# Substitutions in a minibinder against an Antitoxin SocA-like Panacea domain

The target is an Antitoxin SocA-like Panacea domain-containing protein from Bacteria candidate phyla.

Target sequence: MDSEIFGFVENTSLRNRMVATLEHVIFLTTLLKSKQSKKAQSYIYKDCIVYIASLIECVLRYKILKNFPNEKFPIKDKDYRDVKEIHRLSSEESIVWGIEKNKEIKISGGTDFCKLNEIAKDKSIIDFSTFENCEEIRKWRNTIHIVDTEEKEIFNEKDLEKASNTLLNLCS

Starting binder sequence: NSNMTREELKAEIAKISNEIHFVRFRYRLKVAMSANDDDDESEEKIEELKKELKKLNKELEDAKRKLAQ

Structure prediction before any mutation:
Amino acid sequence: MDSEIFGFVENTSLRNRMVATLEHVIFLTTLLKSKQSKKAQSYIYKDCIVYIASLIECVLRYKILKNFPNEKFPIKDKDYRDVKEIHRLSSEESIVWGIEKNKEIKISGGTDFCKLNEIAKDKSIIDFSTFENCEEIRKWRNTIHIVDTEEKEIFNEKDLEKASNTLLNLCS
Amino acid sequence: NSNMTREELKAEIAKISNEIHFVRFRYRLKVAMSANDDDDESEEKIEELKKELKKLNKELEDAKRKLAQ
Repeated sequence: MDSEIFGFVENTSLRNRMVATLEHVIFLTTLLKSKQSKKAQSYIYKDCIVYIASLIECVLRYKILKNFPNEKFPIKDKDYRDVKEIHRLSSEESIVWGIEKNKEIKISGGTDFCKLNEIAKDKSIIDFSTFENCEEIRKWRNTIHIVDTEEKEIFNEKDLEKASNTLLNLCS
Repeated sequence: NSNMTREELKAEIAKISNEIHFVRFRYRLKVAMSANDDDDESEEKIEELKKELKKLNKELEDAKRKLAQ
């Protein structure tokens, strides 16, 4: 049997895509063997981290679905029902009351990283330290969204080390 | 001269092989990141990973030899 970092992933098609993504990260790191400006190094580190974050997201989704297939999970978002207006303050504001409850979701391919991370922590799939690392790495990946207000601009080897160690710990 | 069963030896080989993959990935990554930077902390970590790989490869060879008997 082929012993791989992602050997715990039973779905062969998924495992092969994960392995290919990890090999892509290795390829990007080979660019560091040439002389690179600090700016270029930062770009290479950022690209590696983006792919590693996607692998972490994939591992979290896989572990949740394996341990809790078809289960619904409460999330921070709220549902409101039986809402009644008590008092109208203006054309745009009123005082209301109603019943508030947490929304529940079923994990799917569309469930975002933030929700996966929260669920994995709440179900003890990951400890708090790992949850914090995954949140930080998720936020680092989000820097690819151009409409960001304030984000990390420079990436270095310690950042990549943190991301890679987090992934490997999830897979061990 | 171990008293491990054949199945226990197969499981140990799989475990060691998997650990080699983890350590080799950490080694490849650290070497690549240190290519433009020559500091003592990086050299020390690279040497530590090399030693661990050597130890694991020896353990793997030993387990495979026992299984072949």

Every structure and outcome described here comes from computation, and none from a laboratory measurement.

## 1. Lysine at position 26

The mutant has lysine in place of Arg26, in the binder's first helix. The arginine hydrogen-bonds to target Asn165 and packs against Leu168. The predicted effect is neutral, and the parent sequence stays. Lysine keeps the Leu168 contact without the hydrogen bond, suggesting that a long, positively charged side chain is enough here.

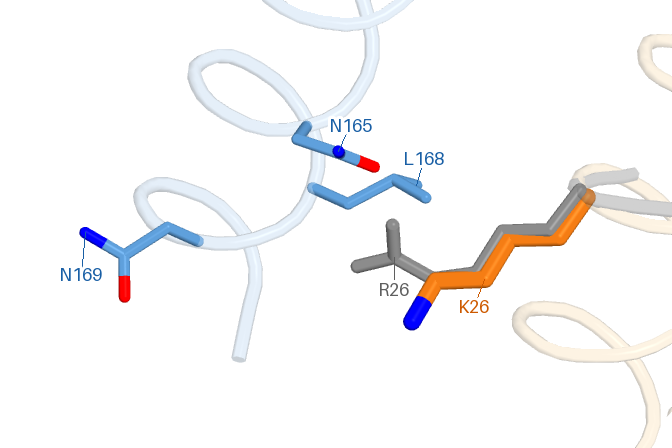
Lysine (orange) in place of binder Arg26 (gray), with target Asn165, Leu168 and Asn169 in blue. Throughout, dashed lines are the polar contacts of just the one model drawn; the text counts only contacts that most of the models share.

## 2. Aspartate at position 21

Aspartate is tried in place of His21, a first-helix residue that rests on target Glu4. The predicted effect is positive, and this mutant becomes the parent sequence.

Asp21 packs against target Asp2 and Glu4 and hydrogen-bonds to the Glu4 backbone. Elsewhere on the binder, Asn18 bonds to that same backbone, Arg24 forms a salt bridge with target Asp2, and Phe22 reaches target Leu168. These gains around the target's N-terminal loop seem to outweigh the repulsion expected between the two aspartates.

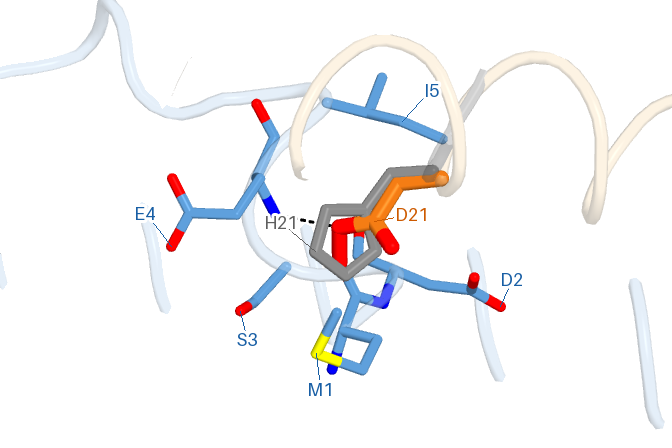
Aspartate in place of binder His21, beside target Met1 to Ile5.

## 3. Glutamate at position 21 and serine at position 36

This mutant combines glutamate in place of Asp21 with serine in place of Asn36. Asp21 holds the target's N-terminal loop, while Asn36, in a binder loop, bonds to the backbone of target Leu32, Ser34 and Gln36 and touches Gln41. Together they have a negative predicted effect and are discarded.

Glu21 loses the backbone bond yet remains near the like charge of target Asp2, which no longer pairs with binder Arg24. Ser36 makes no lasting contact. Either substitution could be responsible.

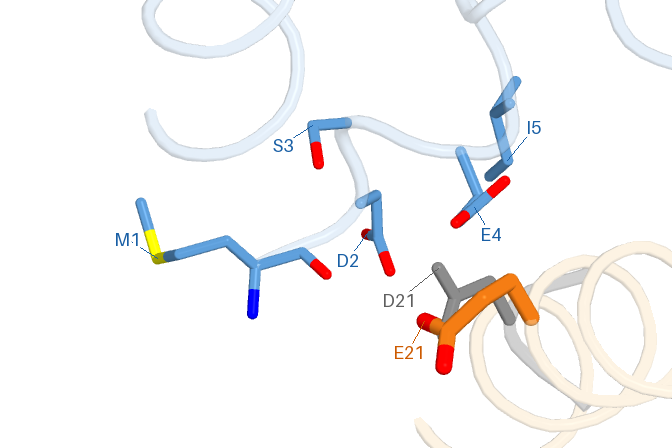
Glutamate in place of binder Asp21, beside target Met1 to Ile5.

## 4. Serine at position 26

Serine in place of Arg26 changes the binder's contact with target Asn165 and Leu168. The predicted effect is strongly negative, so arginine stays. No reliable bound arrangement emerges; serine is probably too short to reach Leu168, and it lacks the charge that arginine and lysine share.

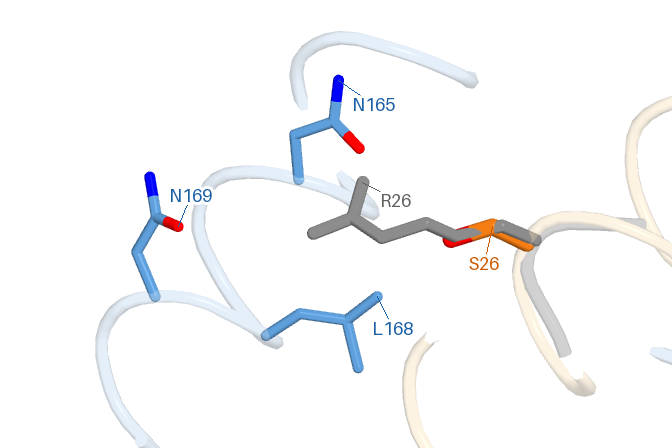
Serine in place of binder Arg26, near target Asn165, Leu168 and Asn169.

## 5. Valine at position 26

Here the binder has valine in place of Arg26, the partner of target Asn165 and Leu168. This mutant is rejected for a strongly negative predicted effect, and its position on the target is uncertain. Although hydrophobic, valine is short, uncharged and less suited to a helix, so it presumably cannot stand in for arginine's long stem.

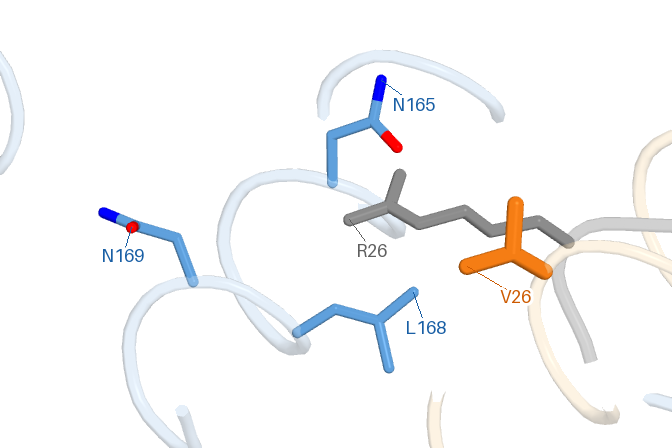
Valine in place of binder Arg26, near target Asn165, Leu168 and Asn169.

## 6. Isoleucine at position 22

The substitution is isoleucine in place of Phe22, whose ring lies in the first helix against target Ile5, Leu168, Cys171 and Ser172. Its predicted effect is positive, and it enters the parent sequence.

Ile22 touches only Leu168 and Ser172. Binder Arg26 gains a hydrogen bond to target Asn169, while binder Asn36 lets go of target Gln36 and Gln41. The smaller side chain may let the helix settle better against the target's C-terminal end, though the contacts alone do not clearly explain the gain.

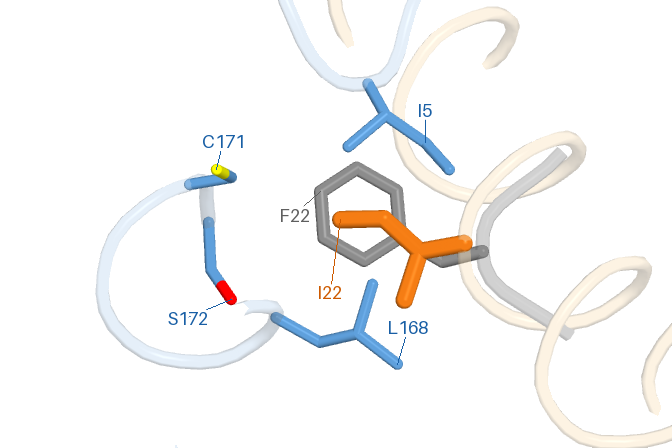
Isoleucine in place of binder Phe22, with target Ile5, Leu168, Cys171 and Ser172.

## 7. Tryptophan at position 33

The mutant carries tryptophan in place of Met33, which sits late in the first helix among target Tyr45, Glu157, Leu160 and Glu161. The predicted effect is strongly negative, and methionine is retained. The complex can no longer be modelled with confidence, plausibly because a rigid double ring cannot fit a space that flexible methionine adapts to.

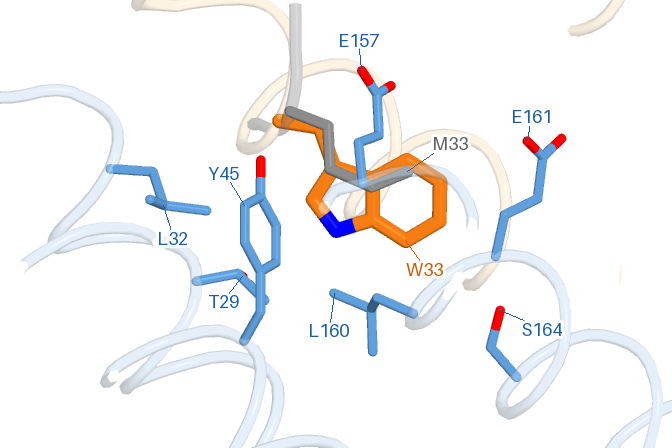
Tryptophan in place of binder Met33, with target residues including Tyr45, Glu157, Leu160 and Glu161.

## 8. Tyrosine at position 26

Tyrosine is tested in place of Arg26, which now bonds to target Asn165 and Asn169 and lies against Leu168. A strongly negative predicted effect leaves the parent sequence unchanged. This mutant has no dependable placement either. Since tyrosine is large, size alone seems insufficient: the tolerated residues are both flexible and positively charged.

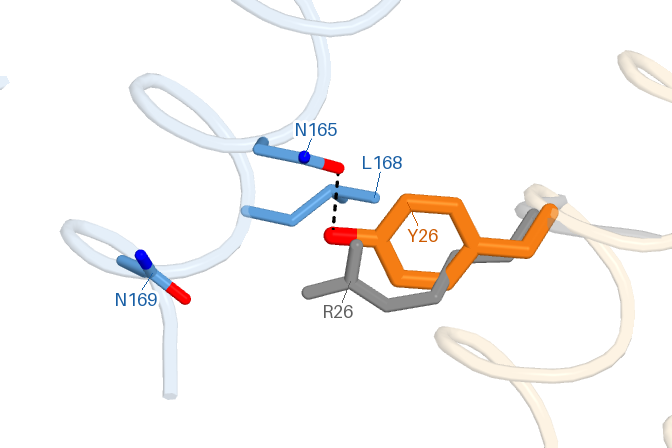
Tyrosine in place of binder Arg26, near target Asn165, Leu168 and Asn169.

## 9. Methionine at position 21

This mutant has methionine in place of Asp21, which touches target Glu4 and bonds to its backbone. The predicted effect is strongly negative, and aspartate remains. With no trustworthy arrangement to inspect, one can only infer that a long nonpolar side chain suits this polar loop poorly and cannot reproduce aspartate's hydrogen bond.

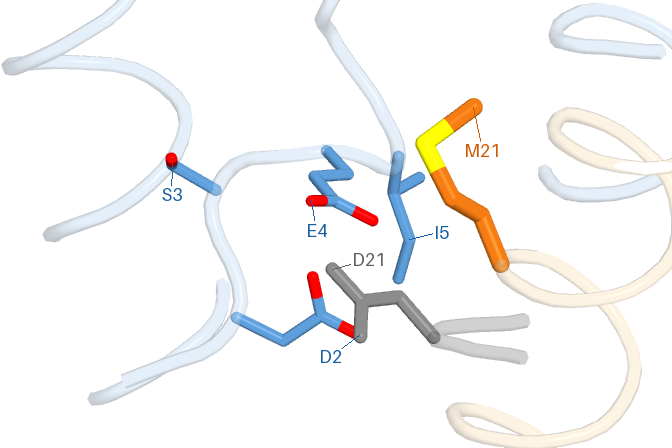
Methionine in place of binder Asp21, beside target Asp2 to Ile5.

## 10. Histidine at position 25 and leucine at position 37

Histidine in place of Phe25 is paired with leucine in place of Asp37. Phe25, in the first helix, packs against target Ile5, Leu22, Ile26 and Leu168; the loop residue Asp37 has no stable partner. For the pair, the predicted effect is strongly negative, and neither is kept.

The binder finds no convincing position. Putting a polar ring into a hydrophobic patch is a plausible cause, but this mutant cannot separate the two substitutions.

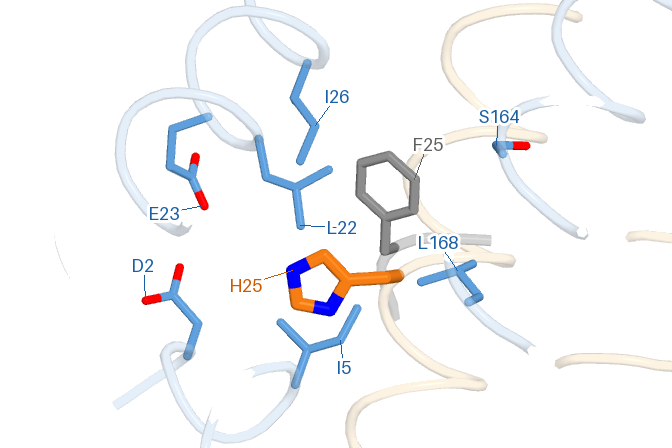
Histidine in place of binder Phe25, with target residues including Ile5, Leu22, Ile26 and Leu168.

## 11. Phenylalanine at position 29

The binder receives phenylalanine in place of Leu29, a first-helix residue packed against target Thr29 and Leu160. The predicted effect proves strongly negative, so leucine stays. How the mutant would sit is unresolved. Both side chains are hydrophobic, which points to the ring's bulk or shape as the problem.

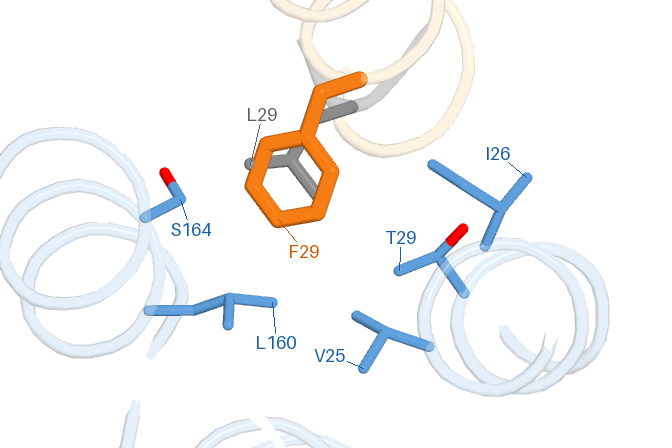
Phenylalanine in place of binder Leu29, with target residues including Ile26, Thr29 and Leu160.

## 12. Asparagine at position 32 and tyrosine at position 36

This mutant has asparagine in place of Ala32 and tyrosine in place of Asn36. Ala32 touches target Thr29 from the first helix, and Asn36 bonds to the backbone of target Leu32 from the following loop. The predicted effect is strongly positive, and both substitutions join the parent sequence.

Asn32 hydrogen-bonds to target Thr29 and packs against it and Thr30. Tyr36 trades the backbone bond for packing on target Ser34 and Lys35. An amide complements threonine's hydroxyl, and a ring offers a broad surface to the target's loop. Both may help, but their shares are unknown.

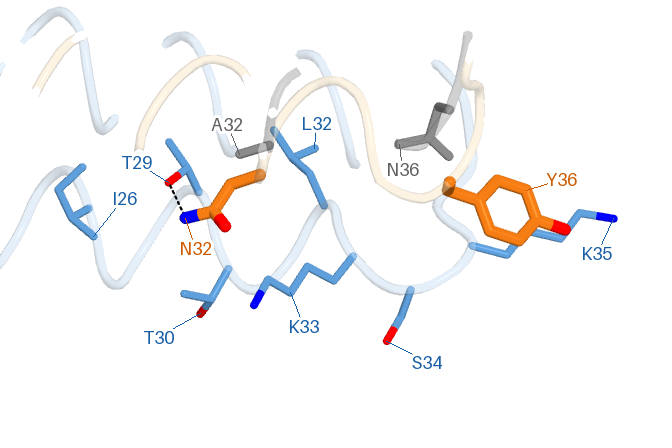
Asparagine in place of binder Ala32 and tyrosine in place of Asn36, with target residues including Thr29, Thr30, Ser34 and Lys35.

## 13. Asparagine at position 37

Asparagine is placed in the binder's loop in place of Asp37, which only grazes target Gln41. The predicted effect is neutral, and the substitution is not adopted. Asn37 has no consistent partner, although binder Ser17 now touches target Glu4. The charge at this peripheral position appears to matter little.

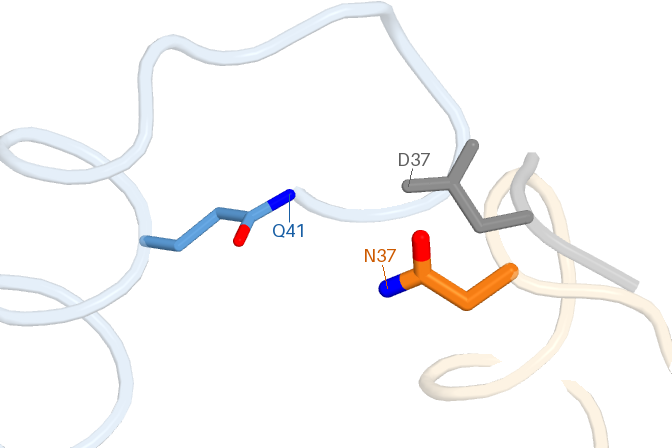
Asparagine in place of binder Asp37, near target Gln41.

## 14. Glutamate at position 28

The substitution is glutamate in place of Arg28, a first-helix residue that forms a salt bridge with target Glu23 and packs against Ile26. With a negative predicted effect, it is set aside.

Glu28 merely brushes target Met1 and Ile26, and binder Asn18 loses a bond to the backbone of target Cys171. Reversing the charge removes the pairing with Glu23, which probably accounts for much of the decline.

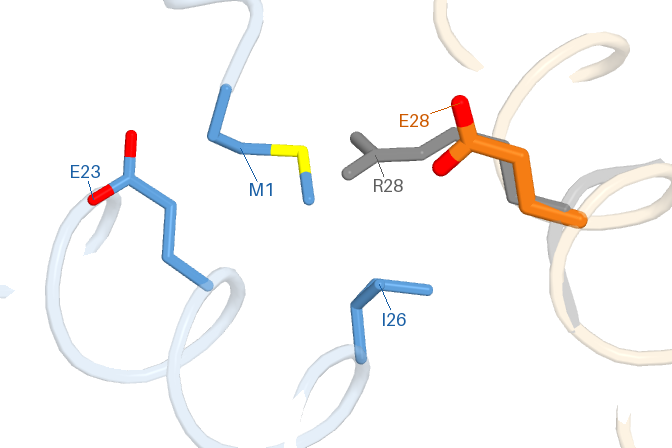
Glutamate in place of binder Arg28, with target Met1, Glu23 and Ile26.

## 15. Histidine at position 25

Histidine in place of Phe25 is now the only substitution, at the binder's contact with target Ile5, Leu22, Ile26 and Leu168. The predicted effect is strongly negative, and phenylalanine is kept.

His25 retains only Leu22 and Leu168. Binder Asp21 shifts from target Asp2 toward Ser3 and Ile5, binder Ile22 leaves target Leu168, and binder Leu29 picks up target Ile26. This substitution is thus damaging by itself, probably because the smaller, polar ring covers the hydrophobic patch poorly.

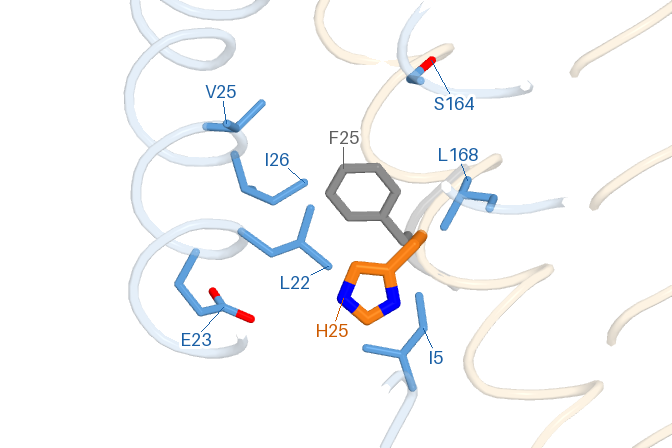
Histidine in place of binder Phe25, with target residues including Ile5, Leu22, Ile26 and Leu168.

## 16. Histidine at position 25 and serine at position 32

Histidine in place of Phe25 is combined with serine in place of Asn32. Phe25 covers the target's hydrophobic patch, and Asn32 engages target Thr29 and Thr30. The predicted effect is strongly negative, and the parent sequence stands.

His25 touches target Met1, Ile5 and Leu168 but leaves Leu22 and Ile26. Ser32 gives up both threonines for a backbone hydrogen bond with target Lys33, and binder Asn18 loses its bonds to target Glu4 and Cys171. Histidine alone is already very costly, so serine's contribution is unclear.

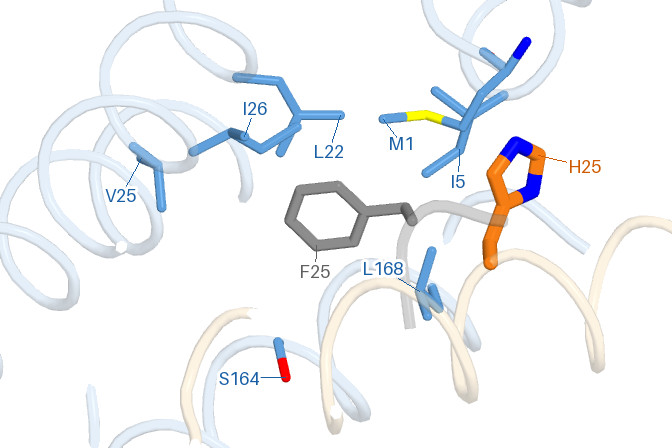
Histidine in place of binder Phe25, with target residues including Met1, Ile5, Leu22, Ile26 and Leu168.

## What the predictions favor

The best design is mutant 12, which carries Asp21, Ile22, Asn32 and Tyr36. Its interface is confidently modelled, and its predicted effect relative to the starting binder is strongly positive.

Final binder sequence: NSNMTREELKAEIAKISNEIDIVRFRYRLKVNMSAYDDDDESEEKIEELKKELKKLNKELEDAKRKLAQ

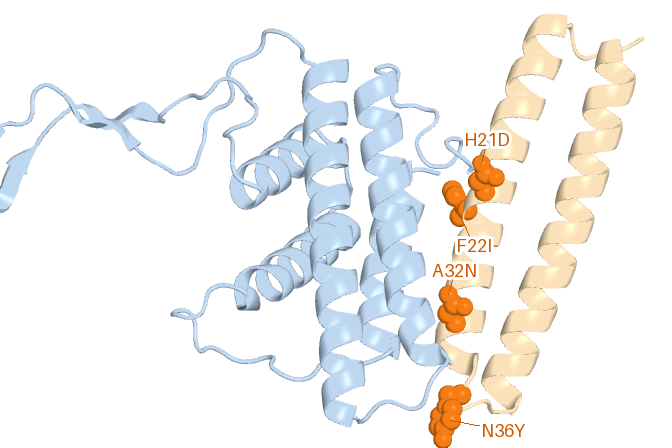
The final complex, with the target in pale blue, the binder in pale orange and side chains that differ from the start as orange spheres.

The predictions favor a single helix with a closely fitted hydrophobic face. Binder Phe25 covers target Ile5, Leu22, Ile26 and Leu168, with isoleucine preferred to phenylalanine at neighboring position 22. Binder Leu29 and Met33 continue this face toward target Leu160.

Around it, they favor specific polar partners: a short aspartate at 21 for the target's Glu4 backbone, arginine or lysine at 26 over target Leu168, and arginine at 28 for target Glu23. Asn32 and Tyr36 are favored as a pair along the target's Thr29 to Lys35 stretch. Binder Asn18, Arg24 and Lys30 add modelled backbone bonds or salt bridges, the last with target Glu157 and Glu161, but their importance is untested.

The predictions disfavor a polar ring at 25, bulky aromatics at 29 or 33, short or aromatic residues at 26, methionine at 21 and a negative charge at 28.